A lone tryptophan sits on a strand at one end of an otherwise largely helical site, which also presents a phenylalanine, exposed leucines, and several arginines and glutamates. The target is an ArdC-like ssDNA-binding domain-containing protein from Parabacteroides, and the binder is an 84-residue minibinder. Every complex here is modelled, and every binding outcome is a prediction drawn from those models, not a measurement.

Target sequence: MKTKSNKQIDIRRAALIELSIKARAYREEQLNNANTEQQLLYWSAIRINDIIAEWYRKESGATVFKTFAQWKTDGFNIKKGSKAFILWSRKRTATKGEETTSDNTGASENKGISYEFFPISYLFSDLQVEKTQEGGNHAN

Starting binder: SNKGAAEIILAVAADPGMTKVFKDGVSKAKISDEDKAVALAEHKKIKDKKSEKEFKSVLFKRGVVLNLAKAVIEEALKADRNDF

Predicted structure:
């Protein structure tokens, strides 16, 4: 049974999947039109995130995308009501399935299925941030 | 030179899990039927670093690296679920 939070993640993941399909089609067209090794190498190495991020830049006018934590570290707050931009994060490995510790010897053996997945990353643009009030000993 | 394109072709050709990707790429490549047959024959010979080097050498000599790479890359990317 899915929770309300899991349902929202599924919707966002589905939207990113659809955008990724469009990005793959775009890259395929660029590869098909490529006539030099340099063009082939460029389009073979470009990631789906790179294409989607470029579309986000063009659509929004933004140039920088960072996580909430990265903006906070840089001294910025996210403006109230800002909607995140969604990209894939690094591939991760997880184990799904039961873990058993039982056998007649007492040995433990992990029989879960290992699988790979790409989590969603939530980013905010340079147009969605504002400088944090100065802190420290001189804060207002 | 087309050295980087040849390395991509080899990476696909030498991976037993990508045999279908390689063969589909050869089939769709804009190269002669004779060159397709040569590529498939050389693919069967790959088993070690020596045969890998010979594979690339034959592709260079036939002048097919760019056109074969284009088709093989397209097929590899269609199969790739890790290209994010």
């Amino acid at each position: 049974m899915k929770t309300k939070s899991n349902k929202q993640i599924d919707i966002r993941r589905a939207a990113l999947i659809e955008l990724s399909i469009k990005a793959r089609a775009y890259r395929e067209e660029q590869l098909n039109n490529a006539n030099t090794e340099q063009q082939l190498l460029y389009w073979s190495a470009i990631r789906i995130n790179d294409i989607i991020a470029e579309w986000y830049r063009k659509e929004s006018g933004a140039t920088v995308f960072k996580t909430f934590a990265q903006w906070k570290t840089d001294g910025f707050n996210i403006k109230k009501g800002s909607k995140a931009f969604i990209l894939w994060s690094r591939k991760r490995t997880a184990t799904k399935g039961e873990e058993t510790t039982s056998d007649n010897t007492g040995a433990s053996e992990n029989k879960g299925i290992s699988y790979e997945f790409f989590p969603i990353s939530y980013l905010f643009s340079d147009l969605q941030v504002e400088k944090t009030q100065e802190g420290g000993n001189h804060a207002n | 030179s087309n050295k980087g394109a040849a390395e991509i072709i080899l990476a696909v050709a030498a991976d037993p899990g990508m045999t279908k990707v390689f063969k589909d790429g050869v089939s769709k490549a804009k190269i002669s039927d004779e060159d397709k047959a040569v590529a498939l024959a050389e693919h069967k010979k790959i088993k070690d670093k020596k045969s890998e080097k010979e594979f690339k050498s034959v592709l260079f000599k036939r002048g097919v690296v760019l056109n074969l790479a284009k088709a093989v890359i397209e097929e590899a990317l269609k199969a790739d679920r890790n290209d994010f």

The starting binder meets the target in three places. The beginning of its first helix hydrogen-bonds to target E37. Its fifth helix, from L66 to K78, lies against the target's helices. Its tail, N82 to F84, reaches target R24, R27, I48, W88 and F118. Each trial makes one substitution in the parent, meaning the best design so far, and is compared with it.

## Trial 1: N82T

Incorporating N82T is predicted to reduce affinity sharply. In the parent, tail residue N82 rests against target F118, while the threonine variant cannot be placed reliably on the target. Threonine branches close to the backbone and may disfavor a loop shape that asparagine adopts easily. N82 stays.

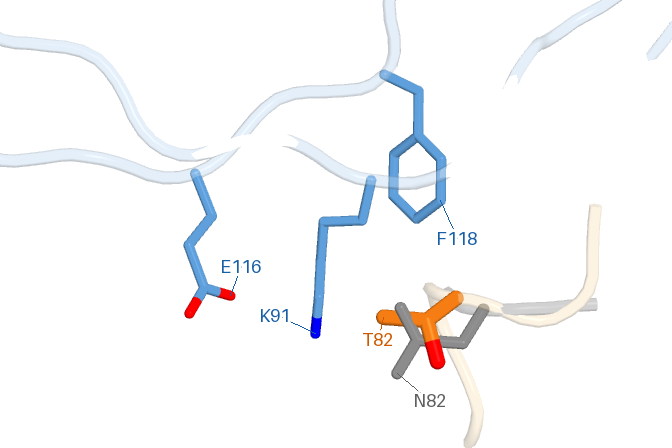
N82T near target K91, E116 and F118, with the old side chain in gray, the new one in orange and target residues in blue. Here and below, any dashes link polar atoms that lie close in one sampled model; some don't hold up in repeat predictions, and the text doesn't count them.

## Trial 2: N2V

Note on N2V: predicted binding goes far down. Binder N2, just ahead of the first helix, only grazes target E37, yet valine leaves the model without a dependable binding mode. So faint a contact does not explain the loss. Asparagine often caps the start of a helix, a role that valine cannot fill. The parent is unchanged.

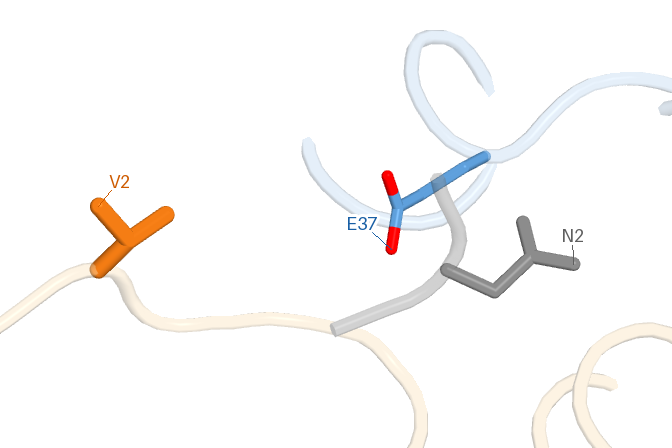
N2V beside target E37, with the variant laid onto the parent's pose.

## Trial 3: I73V

Scoring I73V suggests better predicted binding to the target. On the binder's fifth helix, valine touches target L31 and S44 just as isoleucine does. Binder E74 gains contact with target E28, while binder K70 leaves target L40 and binder F84 leaves target R24. The smaller side chain may let the helix settle more comfortably, though these mixed changes do not establish the cause. I73V is carried forward.

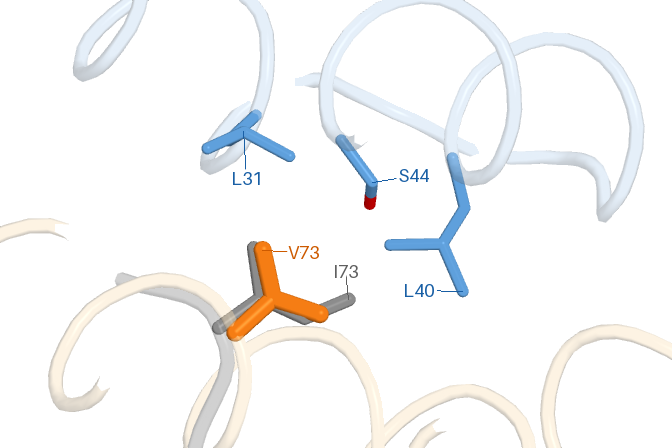
I73V with target L31, L40 and S44.

## Trial 4: N2K

Incorporating N2K is expected to cut affinity severely. Lysine finds no lasting partner on the target, despite the opposite charge of target E37, and the backbone hydrogen bonds from binder K3 and G4 to that glutamate disappear. Both a hydrophobic and a charged replacement now fare badly, which fits the idea that N2 organizes the start of the helix. N2 is retained.

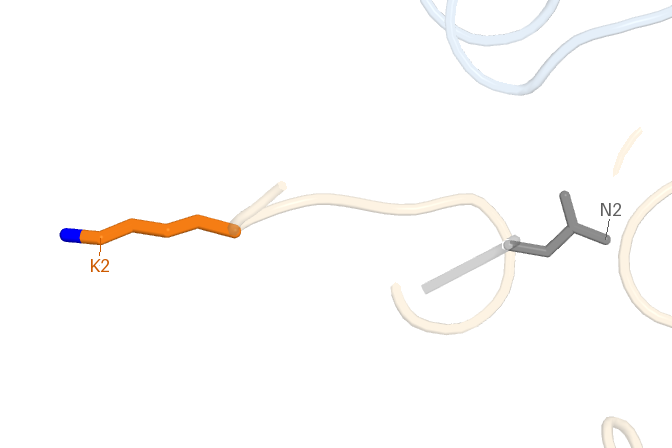
N2K with the parent binder laid onto the new pose and no target residue close enough to draw.

## Trial 5: D83Y

Note on D83Y: modelled binding drops steeply. In the parent's tail, D83 forms salt bridges with target R24 and R27, and its backbone hydrogen-bonds to R24. With tyrosine, no convincing complex emerges. The likely cause is the loss of a compact negative charge facing the arginines. The substitution is set aside.

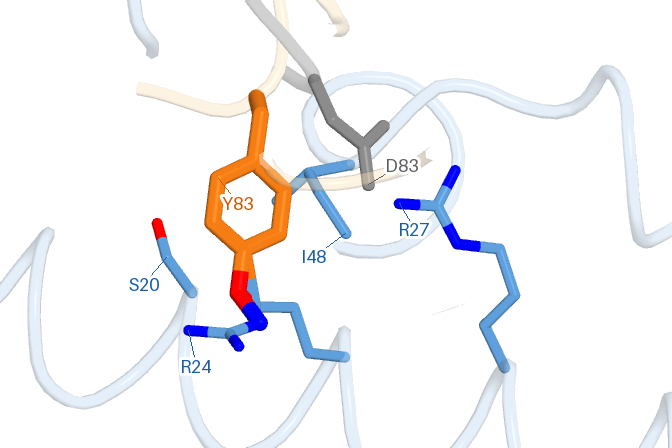
D83Y among target S20, R24, R27 and I48.

## Trial 6: D83M

Scoring D83M suggests much poorer predicted binding. Methionine cannot form the aspartate's salt bridges to target R24 and R27, and the binder's placement again becomes uncertain. A flexible neutral side chain fails as a rigid aromatic one does, which points toward charge, although both are also larger than aspartate. D83 stays.

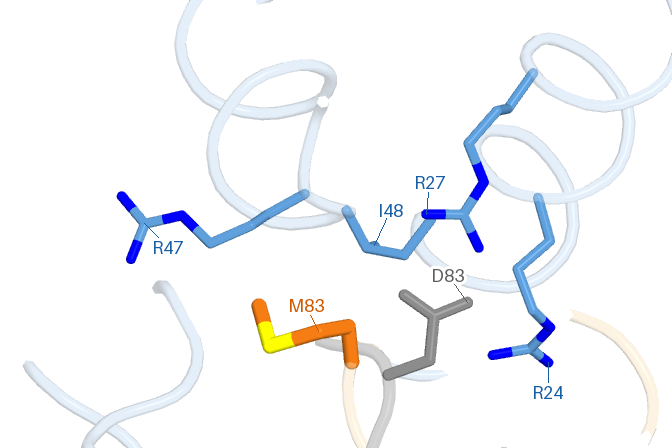
D83M among target R24, R27, R47 and I48.

## Trial 7: R81P

Incorporating R81P is predicted to boost affinity. Binder position 81 lies in the loop leading into the tail and only brushes target F118, whether as arginine or proline, so the contacts offer no explanation. Proline may stiffen the loop in a useful shape, or removing a positive charge may help near a basic part of the target. R81P joins I73V in the parent.

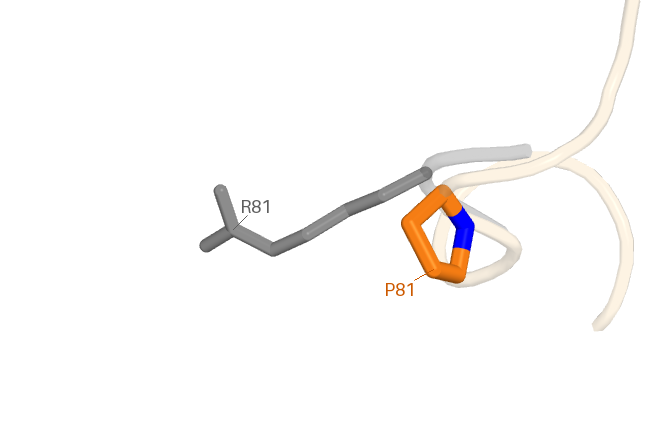
R81P, with no target residue near enough to be shown.

## Trial 8: F84D

Note on F84D: computed binding falls a long way. The binder's last residue, F84, lies against target W88 and F118, and the aspartate variant has no well-defined position on the target. A small charged group is probably a poor match for these aromatic rings, since it covers little of their surface and is costly to remove from water. F84 is kept.

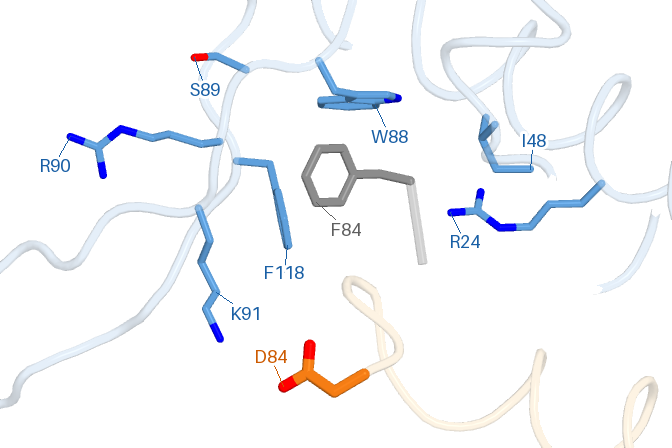
F84D laid onto the parent's pose, with surrounding target residues including R24, I48, W88 and F118.

## Trial 9: K70L

Scoring K70L suggests far weaker binding in the model. From the fifth helix, binder K70 lies along target N32 and A34 and hydrogen-bonds to their backbone. The leucine variant yields no trustworthy arrangement. Leucine supplies hydrocarbon but lacks lysine's reach and amino group, so the lost bonds to the target's carbonyls are a plausible cause. K70 remains.

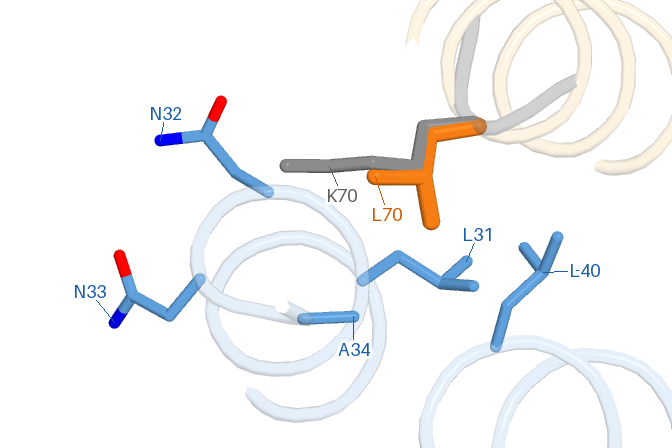
K70L laid onto the parent's pose, with target L31, N32, N33, A34 and L40.

## Trial 10: E74V

Incorporating E74V is expected to raise affinity. In the parent, E74 on the fifth helix presses against target E28, bringing like charges together. Valine keeps the contact with E28 and also touches target L31. Relief of repulsion and added hydrophobic contact could both contribute, and this trial does not separate them. E74V is carried forward with I73V and R81P.

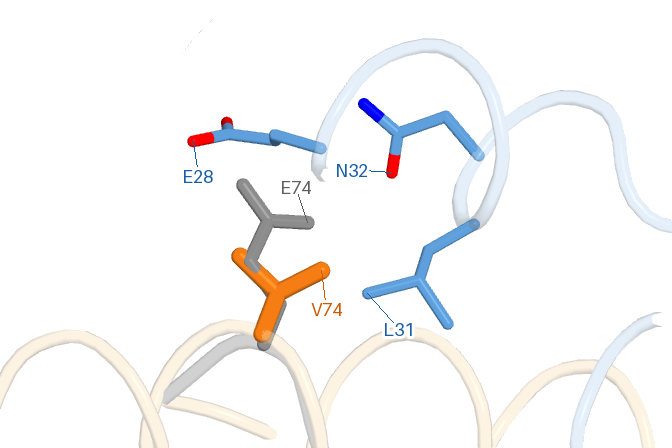
E74V with target E28, L31 and N32.

## Trial 11: V73S

Note on V73S: predicted binding stays about level. Binder V73 nestles against target L31, L40 and S44, whereas serine keeps L31 and hydrogen-bonds to S44. Binder I8 picks up target L40, and binder N82 loses target F118. The new hydrogen bond and the help from I8 may offset what is given up. The parent keeps V73.

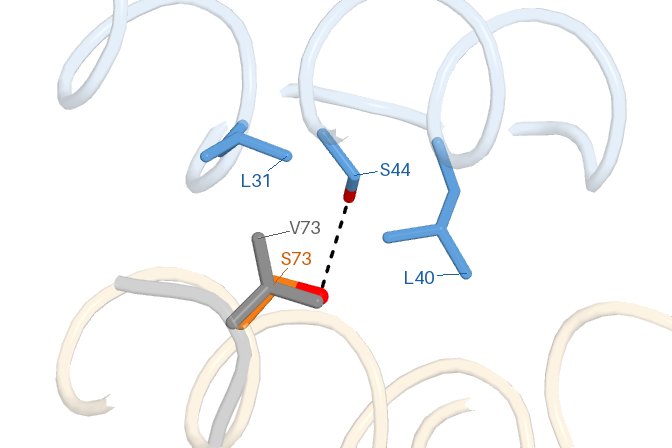
V73S with target L31, L40 and S44.

## Trial 12: L77F

Scoring L77F suggests essentially unchanged predicted binding. Binder L77, on the fifth helix, leans on target R27. Phenylalanine holds that contact and extends to target L31 and S44, but binder V73 loses touch with target L40. The ring seems to redistribute packing without a net benefit, and L77 stays.

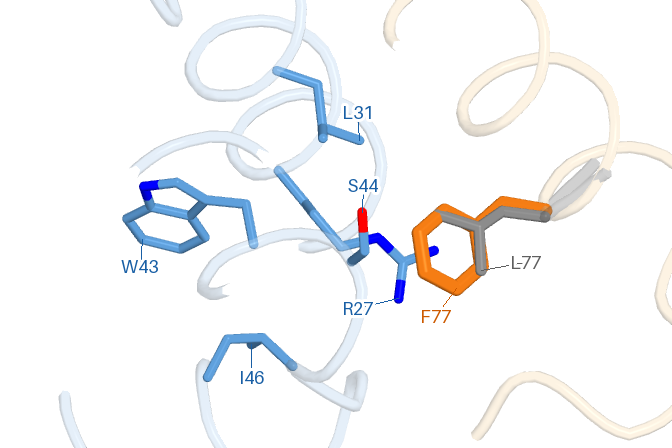
L77F among target R27, L31, W43, S44 and I46.

## Trial 13: S1Q

Incorporating S1Q is not predicted to alter affinity appreciably. The binder's first residue has only a glancing contact with target E37, and glutamine makes no persistent contact at all. At the far end, a backbone hydrogen bond appears between binder F84 and target I48, with no evident benefit or link to the substitution. S1 is retained.

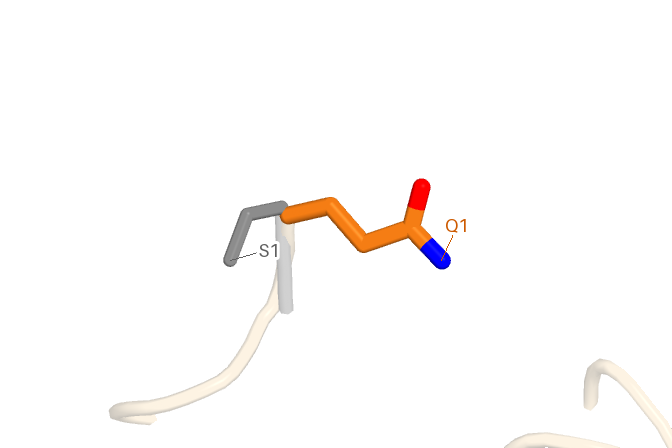
S1Q, with no target residue within drawing range.

## Trial 14: F84Y

Note on F84Y: modelled binding holds roughly steady. Tyrosine sits against target W88 and F118 as phenylalanine does, while binder N82 stops packing against target K91. The ring appears to do the same job, with no clear gain from the hydroxyl. The parent is unchanged.

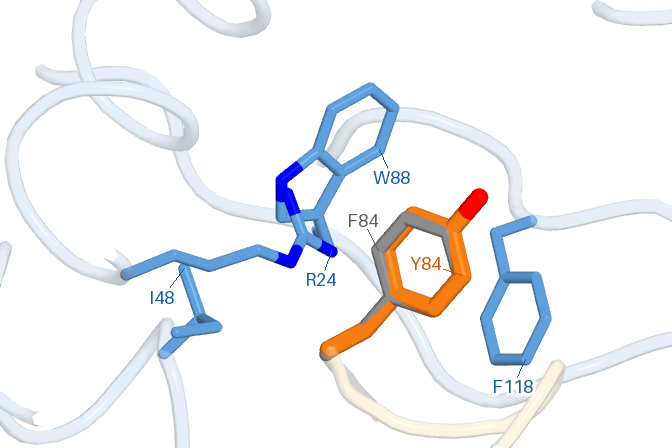
F84Y with target R24, I48, W88 and F118.

## Trial 15: F84I

Scoring F84I suggests about the same computed binding. Isoleucine preserves the contacts with target W88 and F118, and its backbone hydrogen-bonds to the backbone of target I48 and N49. Binder N82 again loses its packing against target K91. Taken with aspartate and tyrosine, this implies that position 84 needs hydrophobic bulk but not necessarily a ring. F84 stays.

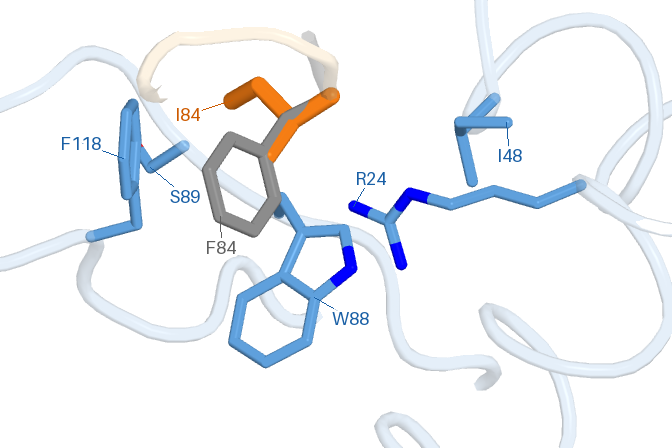
F84I with target R24, I48, W88, S89 and F118.

## Trial 16: A5W

Incorporating A5W is predicted to reduce affinity. In the parent's first helix, A5 hydrogen-bonds to target E37 through its backbone. Tryptophan instead spreads over target E37, L40 and L41. The backbone bonds from binder K3 and G4 to E37 also go, as does the contact between binder L66 and target N35. The bulky ring probably displaces the start of the helix, costing more than its new packing returns. A5 is kept.

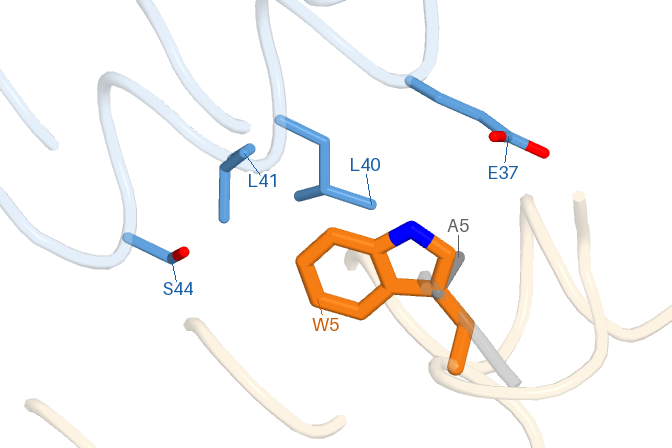
A5W with target E37, L40, L41 and S44.

## The resulting design

The best design of the series carries I73V, E74V and R81P. It is predicted to bind far better than the starting binder, and its interface is modelled with confidence.

Final binder: SNKGAAEIILAVAADPGMTKVFKDGVSKAKISDEDKAVALAEHKKIKDKKSEKEFKSVLFKRGVVLNLAKAVVVEALKADPNDF

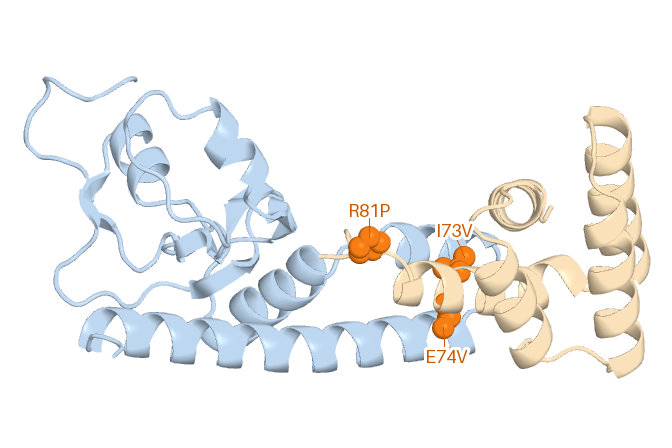
The whole final complex, with the target in pale blue, the binder in pale orange and the side chains that differ from the start as orange spheres.

## What this target wants

At the binder's first helix, the predictions favor an unobstructed backbone at K3, G4 and A5 that can hydrogen-bond to target E37. They prefer asparagine at position 2 over valine or lysine, and alanine at position 5 over bulky tryptophan. Position 1 accepts serine or glutamine.

Along the fifth helix, they favor lysine at 70 for the backbone of target N32 and A34, a small residue such as valine or serine at 73, and valine at 74, where glutamate would face the like charge of target E28. Leucine and phenylalanine both serve at 77. Binder L66 contacts target N35, T36 and L40, and binder K78 forms a salt bridge with target E28, though no trial tests either.

In and just before the tail, the predictions favor proline at 81, asparagine at 82 against target K91 and F118, aspartate at 83 for target R24 and R27, and a sizeable hydrophobic side chain at 84 for target W88 and F118. The changes they most strongly disfavor are the tested replacements of binder N2 and N82, removal of the charged groups at 70 or 83, and an acid at 84.